# Fitting a nanobody to the helices of a PIN domain

How can a binder cover greasy side chains while accommodating the charged groups beside them? The target, a PIN domain-containing protein from Methanobacteriaceae, poses this problem with a largely helical surface where leucine, valine and methionine lie near lysine and acidic residues. All structures and binding outcomes here are computed predictions, not laboratory measurements.

Target sequence: MIFIDASFIIALVLEKDEFHEKAVKLLSNIMTEDKIITMPMVVETINLIGSCNGGKVGVKIYEYIKDNYTIINYDKLLDESIIHFLKYDGTLSLADSTAVNVMKNQGISEIYSFDSDFDKVDGIIRVH

Starting nanobody: QVQLQESGGGLVQPGGSLRLSCAASGSGSIPNYMGWYRQAPGKQRELVAAILTYDLAFYADSVKGRFTISRDNAKNTVYLQMNSLKPEDTAVYYCTAGEKGRKSLYWGQGTQVTVSS

Modelled complex:
Amino acid sequence: MIFIDASFIIALVLEKDEFHEKAVKLLSNIMTEDKIITMPMVVETINLIGSCNGGKVGVKIYEYIKDNYTIINYDKLLDESIIHFLKYDGTLSLADSTAVNVMKNQGISEIYSFDSDFDKVDGIIRVH
Amino acid sequence: QVQLQESGGGLVQPGGSLRLSCAASGSGSIPNYMGWYRQAPGKQRELVAAILTYDLAFYADSVKGRFTISRDNAKNTVYLQMNSLKPEDTAVYYCTAGEKGRKSLYWGQGTQVTVSS
């Protein structure tokens, strides 16, 4: 099991993204893995893809994520995640804090992300 | 379980074209993704192109605009159309496929592509 950050999917989908080539090279690492993402990060991902490439592309990527990822969403997700948001003094967004919360609760050690803010989090390894 | 059979390699002049095919057999369901890697002598194997569900296609920067990956789900076959070939495209081309829940990719035996005057 691995966690996929919004920045990774954005880099993969947007050809002009600074990290696009890196994301494409990492496809083989993730293709066969159980891929975990939180609902707040799905929202962030689709919002940005839609604003850059239009609503039809946004919907297509949403359907792909729904079919190929495990999307974590439950009533207390944000209540649990706010603790991590406070621990890092808001330098991780609340959405990013949902990733940290889920990774710690499920024992997931690897996050695919181009956001270096995850490097300060003990017990997780950022793959980039 | 899944067996991959590549075809379509050969010798071609610079600026020419080739179409590679890869047929998957031995499973009732198609993997979530298929793709092509290549390995030139003395170099590491590198991604050329991959195709996911929803016709999501991805390319290495070195082939973008010249190569096109496509998939025929009815035939369980992936294609690589290679246009405007250059000497640096000379390599053994390997078909690959991945299944959800399996950690490693399936690999074909490879087909040689040689671009030379």

Numbering is sequential along each chain and follows no antibody scheme. Every change is made to the nanobody, whose binding loops are CDR1, CDR2 and CDR3. Each round builds on the running best and is compared with it.

## Round 1: leucine in place of Tyr33, tyrosine in place of Arg102

What happens when CDR1 loses a ring and CDR3 gains one?

Prediction: The variant ranks far worse. Tyr33 had rested against target Met31, and Arg102 had made a backbone hydrogen bond to target Thr32. No reliable complex emerges, so neither change can be singled out.

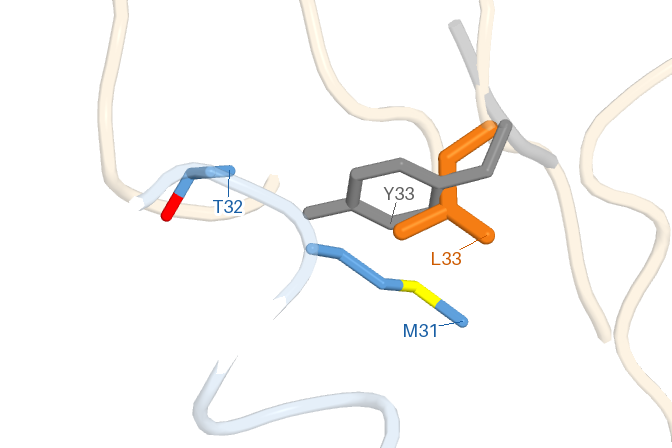
Leucine in place of Tyr33, overlaid on the earlier pose near target Met31 and Thr32, with the old side chain gray, the new orange and target residues blue. The close-ups each come from a single predicted structure, whose polar contacts are dashed; the text follows the consensus of the predictions, so the two can differ.

## Round 2: methionine in place of Tyr33, lysine in place of Gly98

How do flexible side chains fare in CDR1 and CDR3?

Prediction: Computed binding drops sharply. The changes replace the ring against target Met31 and a glycine that grazes target Thr32. The variant cannot be placed with confidence, leaving the cause open.

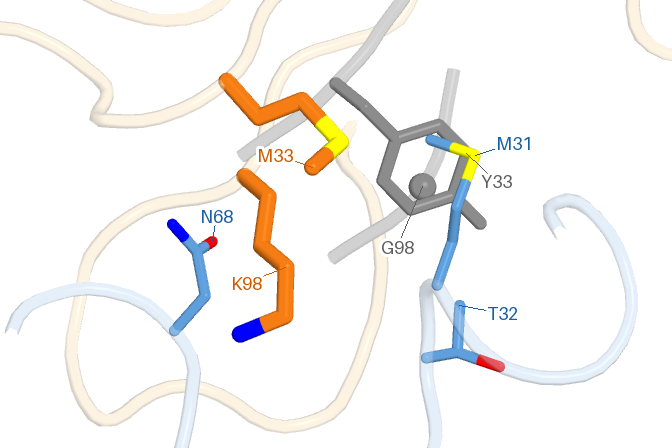
Methionine in place of Tyr33 and lysine in place of Gly98, near target Met31, Thr32 and Asn68.

## Round 3: isoleucine in place of Gly28, aspartate in place of Thr53

What do bulk in CDR1 and an acid in CDR2 do?

Prediction: Predicted binding is improved, and both changes carry forward. Asp53 keeps threonine's hydrogen bond to target Asn68 and adds packing against target Tyr64. Binder Leu105 now meets target Thr32, while Arg102 loses its bond there. Ile28 makes no steady contact, so the added packing is a plausible explanation, though neither change is tested alone.

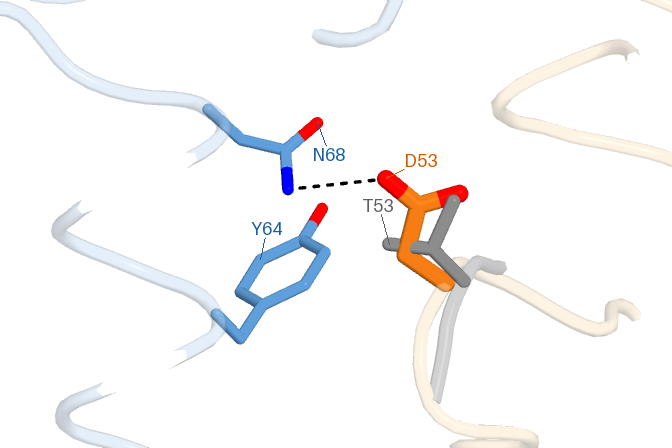
Aspartate in place of Thr53, beside target Tyr64 and Asn68.

## Round 4: leucine in place of Tyr33, arginine in place of Asp53, asparagine in place of Tyr54, tyrosine in place of Leu105

What follows from altering all three loops?

Prediction: This design is predicted to bind far worse. The old residues had touched target Met31, Thr32 and the helix from Lys60 to Asn68. Losing two rings and reversing a charge may disrupt that fit, but no dependable structure shows how.

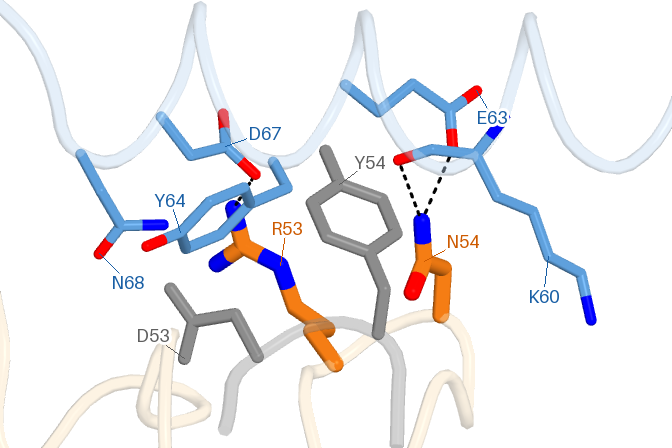
Asparagine in place of Tyr54 and arginine in place of Asp53, near target Tyr64, Asp67 and Asn68.

## Round 5: phenylalanine in place of Tyr33, isoleucine in place of Ala57, arginine in place of Lys103

How does the design respond to chemically related replacements?

Prediction: Predicted binding is essentially unchanged, and the running best stays. Phe33 still covers target Met31, suggesting the hydroxyl is dispensable. Arg103 keeps the backbone hydrogen bond to target Thr32, and position 57 still has no steady contact.

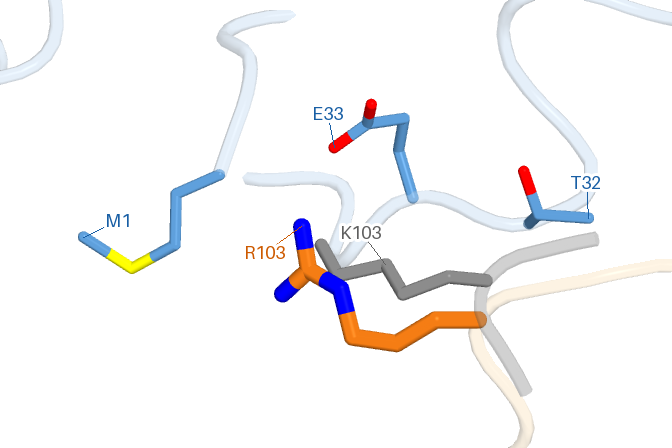
Arginine in place of Lys103, near target Thr32 and Glu33.

## Round 6: glutamine in place of Asp55, phenylalanine in place of Leu56, leucine in place of Phe58

What if CDR2 loses a charge and relocates a ring?

Prediction: The variant ranks far worse. In a shifted pose, position 56 trades target Lys60 and Tyr64 for Val13, while position 58 loses target Val24 and Leu27. Hydrogen bonds to target Lys60 and Asn68 also disappear. Shape apparently matters even when side chains stay hydrophobic.

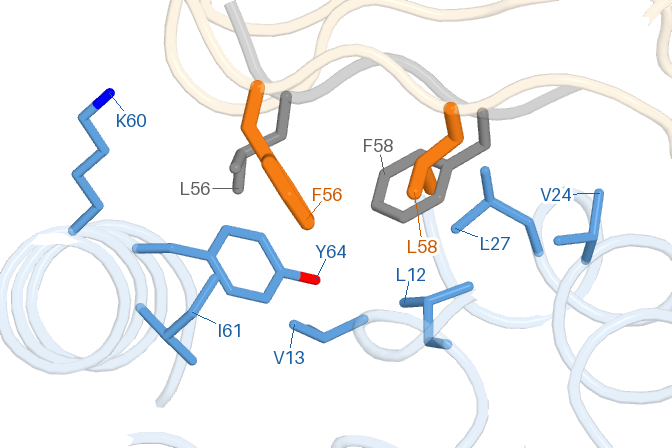
Phenylalanine in place of Leu56 and leucine in place of Phe58, near target Leu12, Val13, Val24 and Ile61.

## Round 7: phenylalanine in place of both Tyr54 and Leu56, aspartate in place of Arg102, glycine in place of Leu105

How do these paired CDR2 and CDR3 changes fare?

Prediction: They are predicted to diminish binding greatly. They remove the hydroxyl suited to bonding with target Asp67 and the leucines lying against target Ile61 and Thr32. Without a trustworthy pose, the new contacts are unknown.

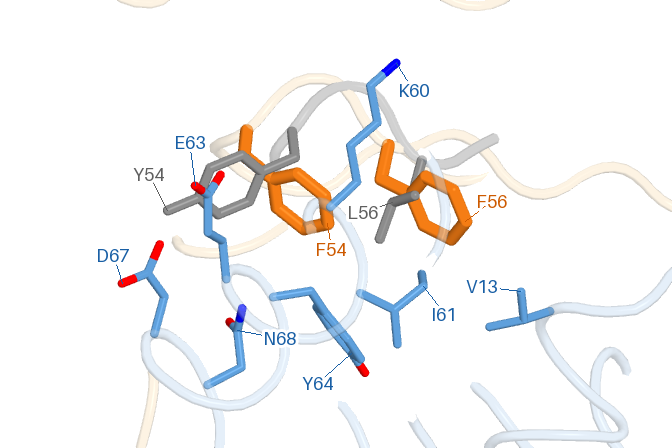
Phenylalanine in place of Tyr54 and Leu56, near target Ile61, Tyr64 and Asp67.

## Round 8: phenylalanine in place of Asn32, leucine in place of Lys103

What if two polar loop residues become hydrophobic?

Prediction: Computed binding goes down. Asn32 had only brushed the target, whereas Phe32 lies against target Met31 and Thr32. Leu103 preserves the backbone bond to target Thr32. These contacts do not explain the decline.

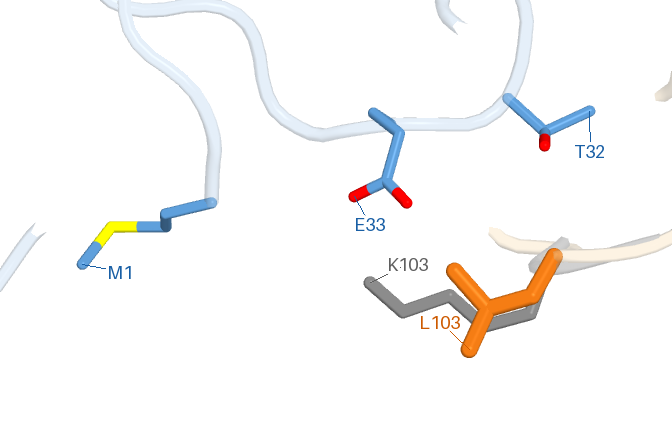
Leucine in place of Lys103, near target Thr32 and Glu33.

## Round 9: asparagine in place of Tyr54, glutamine in place of Ser104

What do amides in CDR2 and CDR3 bring?

Prediction: Predicted binding is greatly reduced. Tyr54 had lain across target Lys60, Glu63 and Tyr64 and bonded to Asp67; the shorter asparagine hardly reaches that helix. Binder Asp53 also loses its contacts. Ser104 had scarcely touched the target, so the missing tyrosine is the likelier cause.

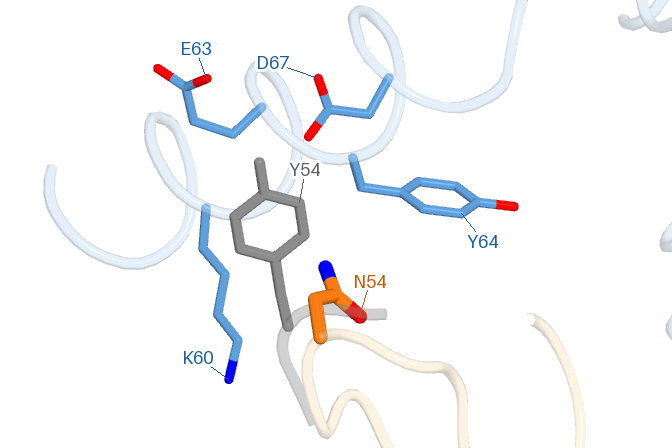
Asparagine in place of Tyr54, near target Lys60, Glu63, Tyr64 and Asp67.

## Round 10: aspartate in place of Asn32, lysine in place of Gly98, valine in place of Ser104

What comes of adding two charges and a branched side chain?

Prediction: The design ranks better and becomes the running best. Lys98 meets target Met31, plausibly through its hydrocarbon stem, where glycine had no steady contact. Positions 32 and 104 remain marginal, and hydrogen bonds to target Asn68 and Thr32 are lost. Lys98 also appears in round 2, so its effect may depend on its neighbors.

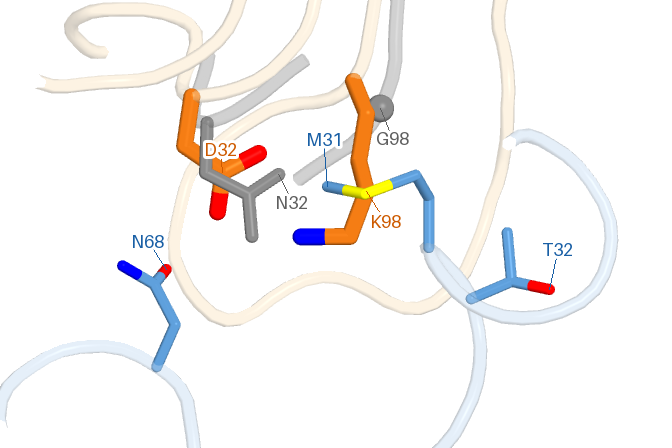
Aspartate in place of Asn32 and lysine in place of Gly98, near target Met31, Thr32 and Asn68.

## Round 11: valine in place of Asp32, phenylalanine in place of Ala50, serine in place of Phe58, glutamine in place of Leu105

What if hydrophobic groups are redistributed among the loops?

Prediction: Computed binding falls steeply. Phe58 had covered target Leu12, Val24 and Leu27, a greasy patch that polar serine probably suits poorly. With four changes and no reliable complex, that explanation is tentative.

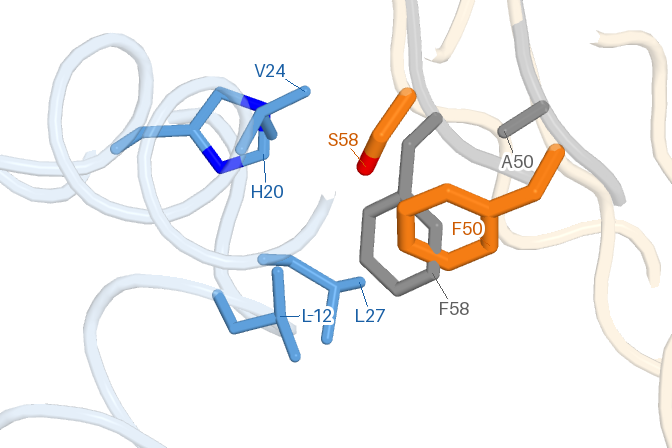
Serine in place of Phe58 and phenylalanine in place of Ala50, near target Leu12, Val24 and Leu27.

## Round 12: arginine in place of Ile30, valine in place of Phe58

How does a CDR1 charge combine with a smaller CDR2 residue?

Prediction: The pair ranks worse. Val58 keeps target Leu12 but loses Val24 and Leu27, and position 30 has no steady contact before or after. The lost packing may outweigh new hydrogen bonds to target His20, Lys60 and Asn68 in this particular combination.

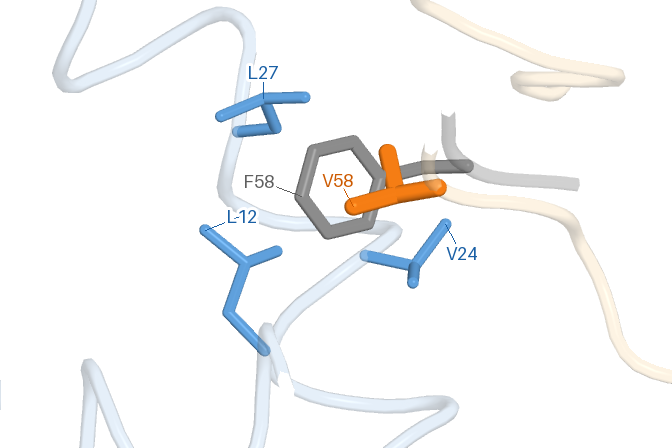
Valine in place of Phe58, near target Leu12, Val24 and Leu27.

## Round 13: tyrosine in place of Leu52, valine in place of Asp53

What happens when these CDR2 neighbors change together?

Prediction: The variant is predicted to bind much worse. Leu52 had bridged target Leu27, Met31 and Tyr64; tyrosine, perhaps too large for that niche, meets Tyr64 and Asn68. Val53 has no steady contact, and binder Lys98 leaves target Met31. A new salt bridge from binder Lys100 to target Asp67 apparently cannot compensate.

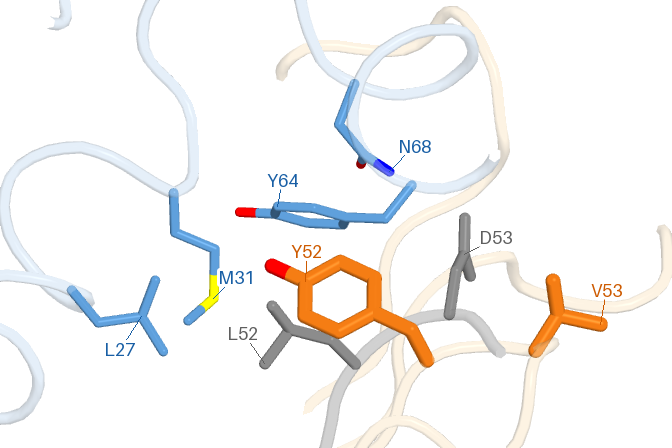
Tyrosine in place of Leu52 and valine in place of Asp53, near target Leu27, Met31, Tyr64 and Asn68.

## Round 14: isoleucine in place of Leu56, valine in place of Phe58, glutamate in place of Arg102

How do branched CDR2 residues fare alongside a CDR3 charge reversal?

Prediction: The design ranks about the same and is not kept. Ile56 preserves leucine's contacts with target Lys60, Ile61 and Tyr64, while Val58 again reaches only Leu12. Position 102 has no steady contact either way. The contacts do not clearly explain the difference from round 12.

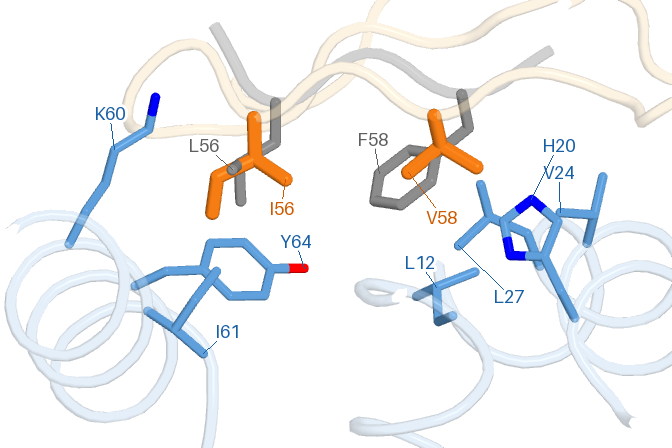
Isoleucine in place of Leu56 and valine in place of Phe58, near target Leu12, Ile61 and Tyr64.

## Round 15: arginine in place of Ile30, methionine in place of Tyr33, valine in place of Phe58, glutamate in place of Arg102

What do four previously tried changes do together?

Prediction: They are predicted to boost binding, and all carry forward. Met33 covers target Leu27 and Met31 as tyrosine did, Val58 retains only target Leu12, and hydrogen bonds form to target His20, Glu21 and Asn68 as a few other contacts lapse. Only Met33 and Glu102 distinguish this design from round 12. Flexible methionine may fit well here, though round 2 suggests that depends on context.

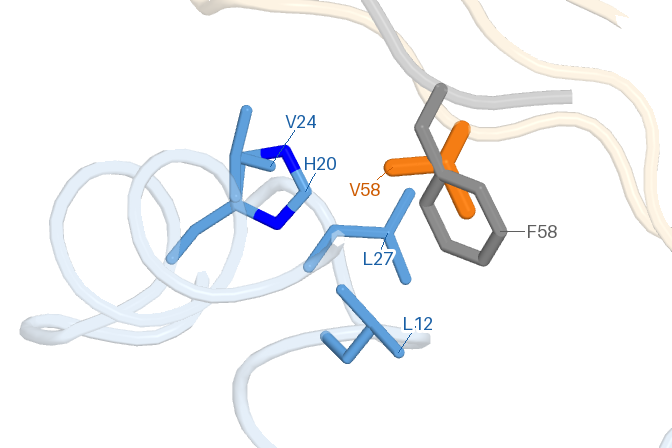
Valine in place of Phe58, near target Leu12, His20, Val24 and Leu27.

## Round 16: phenylalanine in place of Ala50, arginine in place of Tyr54, histidine in place of Leu56

What do added bulk and polarity do in CDR2?

Prediction: Predicted binding is sharply reduced. Arg54 keeps none of tyrosine's contacts with target Glu63, Tyr64 and Asp67, despite a charge that complements the acids. His56 trades target Tyr64 for Val13. Phe50 reaches target Met31 as binder Leu52 loses it, suggesting crowding.

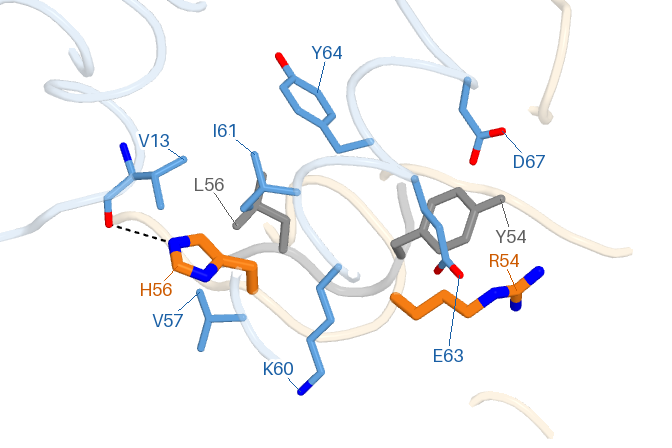
Histidine in place of Leu56 and arginine in place of Tyr54, near target Val13, Ile61, Tyr64 and Asp67.

## Round 17: tryptophan in place of Met33, isoleucine in place of Asp53, histidine in place of Tyr59, tyrosine in place of Lys98

How do new rings in all three loops fare?

Prediction: The variant ranks far worse. Met33 and Lys98 had shared target Met31, while Asp53 and Tyr59 had bonded to target Asn68 and His20, respectively. Two rigid rings might crowd target Met31, but the structure is too uncertain to tell.

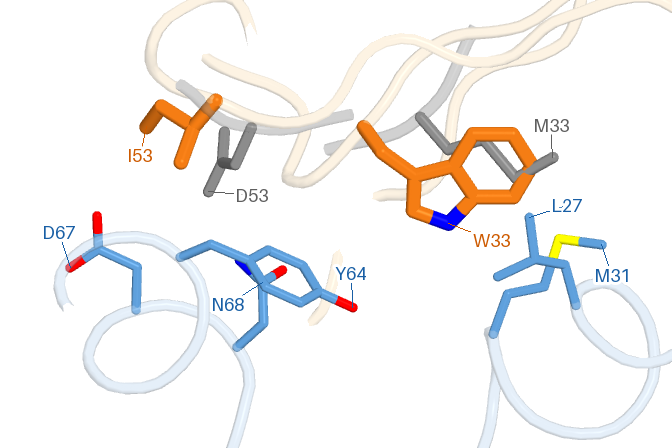
Isoleucine in place of Asp53 and tryptophan in place of Met33, near target Leu27, Met31, Tyr64 and Asn68.

## The resulting design

The round 15 design is the overall best. It ranks far better than the start and has a confidently predicted interface.

Final sequence: QVQLQESGGGLVQPGGSLRLSCAASGSISRPDMMGWYRQAPGKQRELVAAILDYDLAVYADSVKGRFTISRDNAKNTVYLQMNSLKPEDTAVYYCTAKEKGEKVLYWGQGTQVTVSS

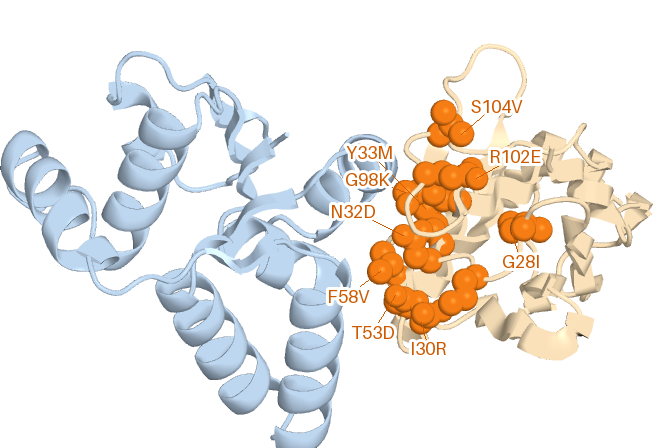
The whole final complex, with the target pale blue, the binder pale orange and side chains that differ from the start as orange spheres.

## What this target wants from a binder

The predictions favor an interface centered on CDR2, although grouped changes make each residue's role an inference. Leucine suits position 52, between target Leu27, Met31 and Tyr64. Aspartate suits position 53, bonding to target Asn68. Tyrosine at 54 offers both a ring for packing and a hydrogen bond to target Asp67. Leucine or isoleucine at 56 covers target Ile61 and Tyr64, and position 58 favors a hydrophobic group against target Leu12, with valine sufficient in some combinations.

Beyond CDR2, the favored design surrounds target Met31 with flexible Met33 and Lys98, and pairs binder Lys103 with target Asp34 in a salt bridge.

The predictions argue against replacing Tyr54, putting rings at 50, 52 or 56, leucine or tryptophan at 33, or serine at 58. Every variant carrying one of these changes ranks far worse.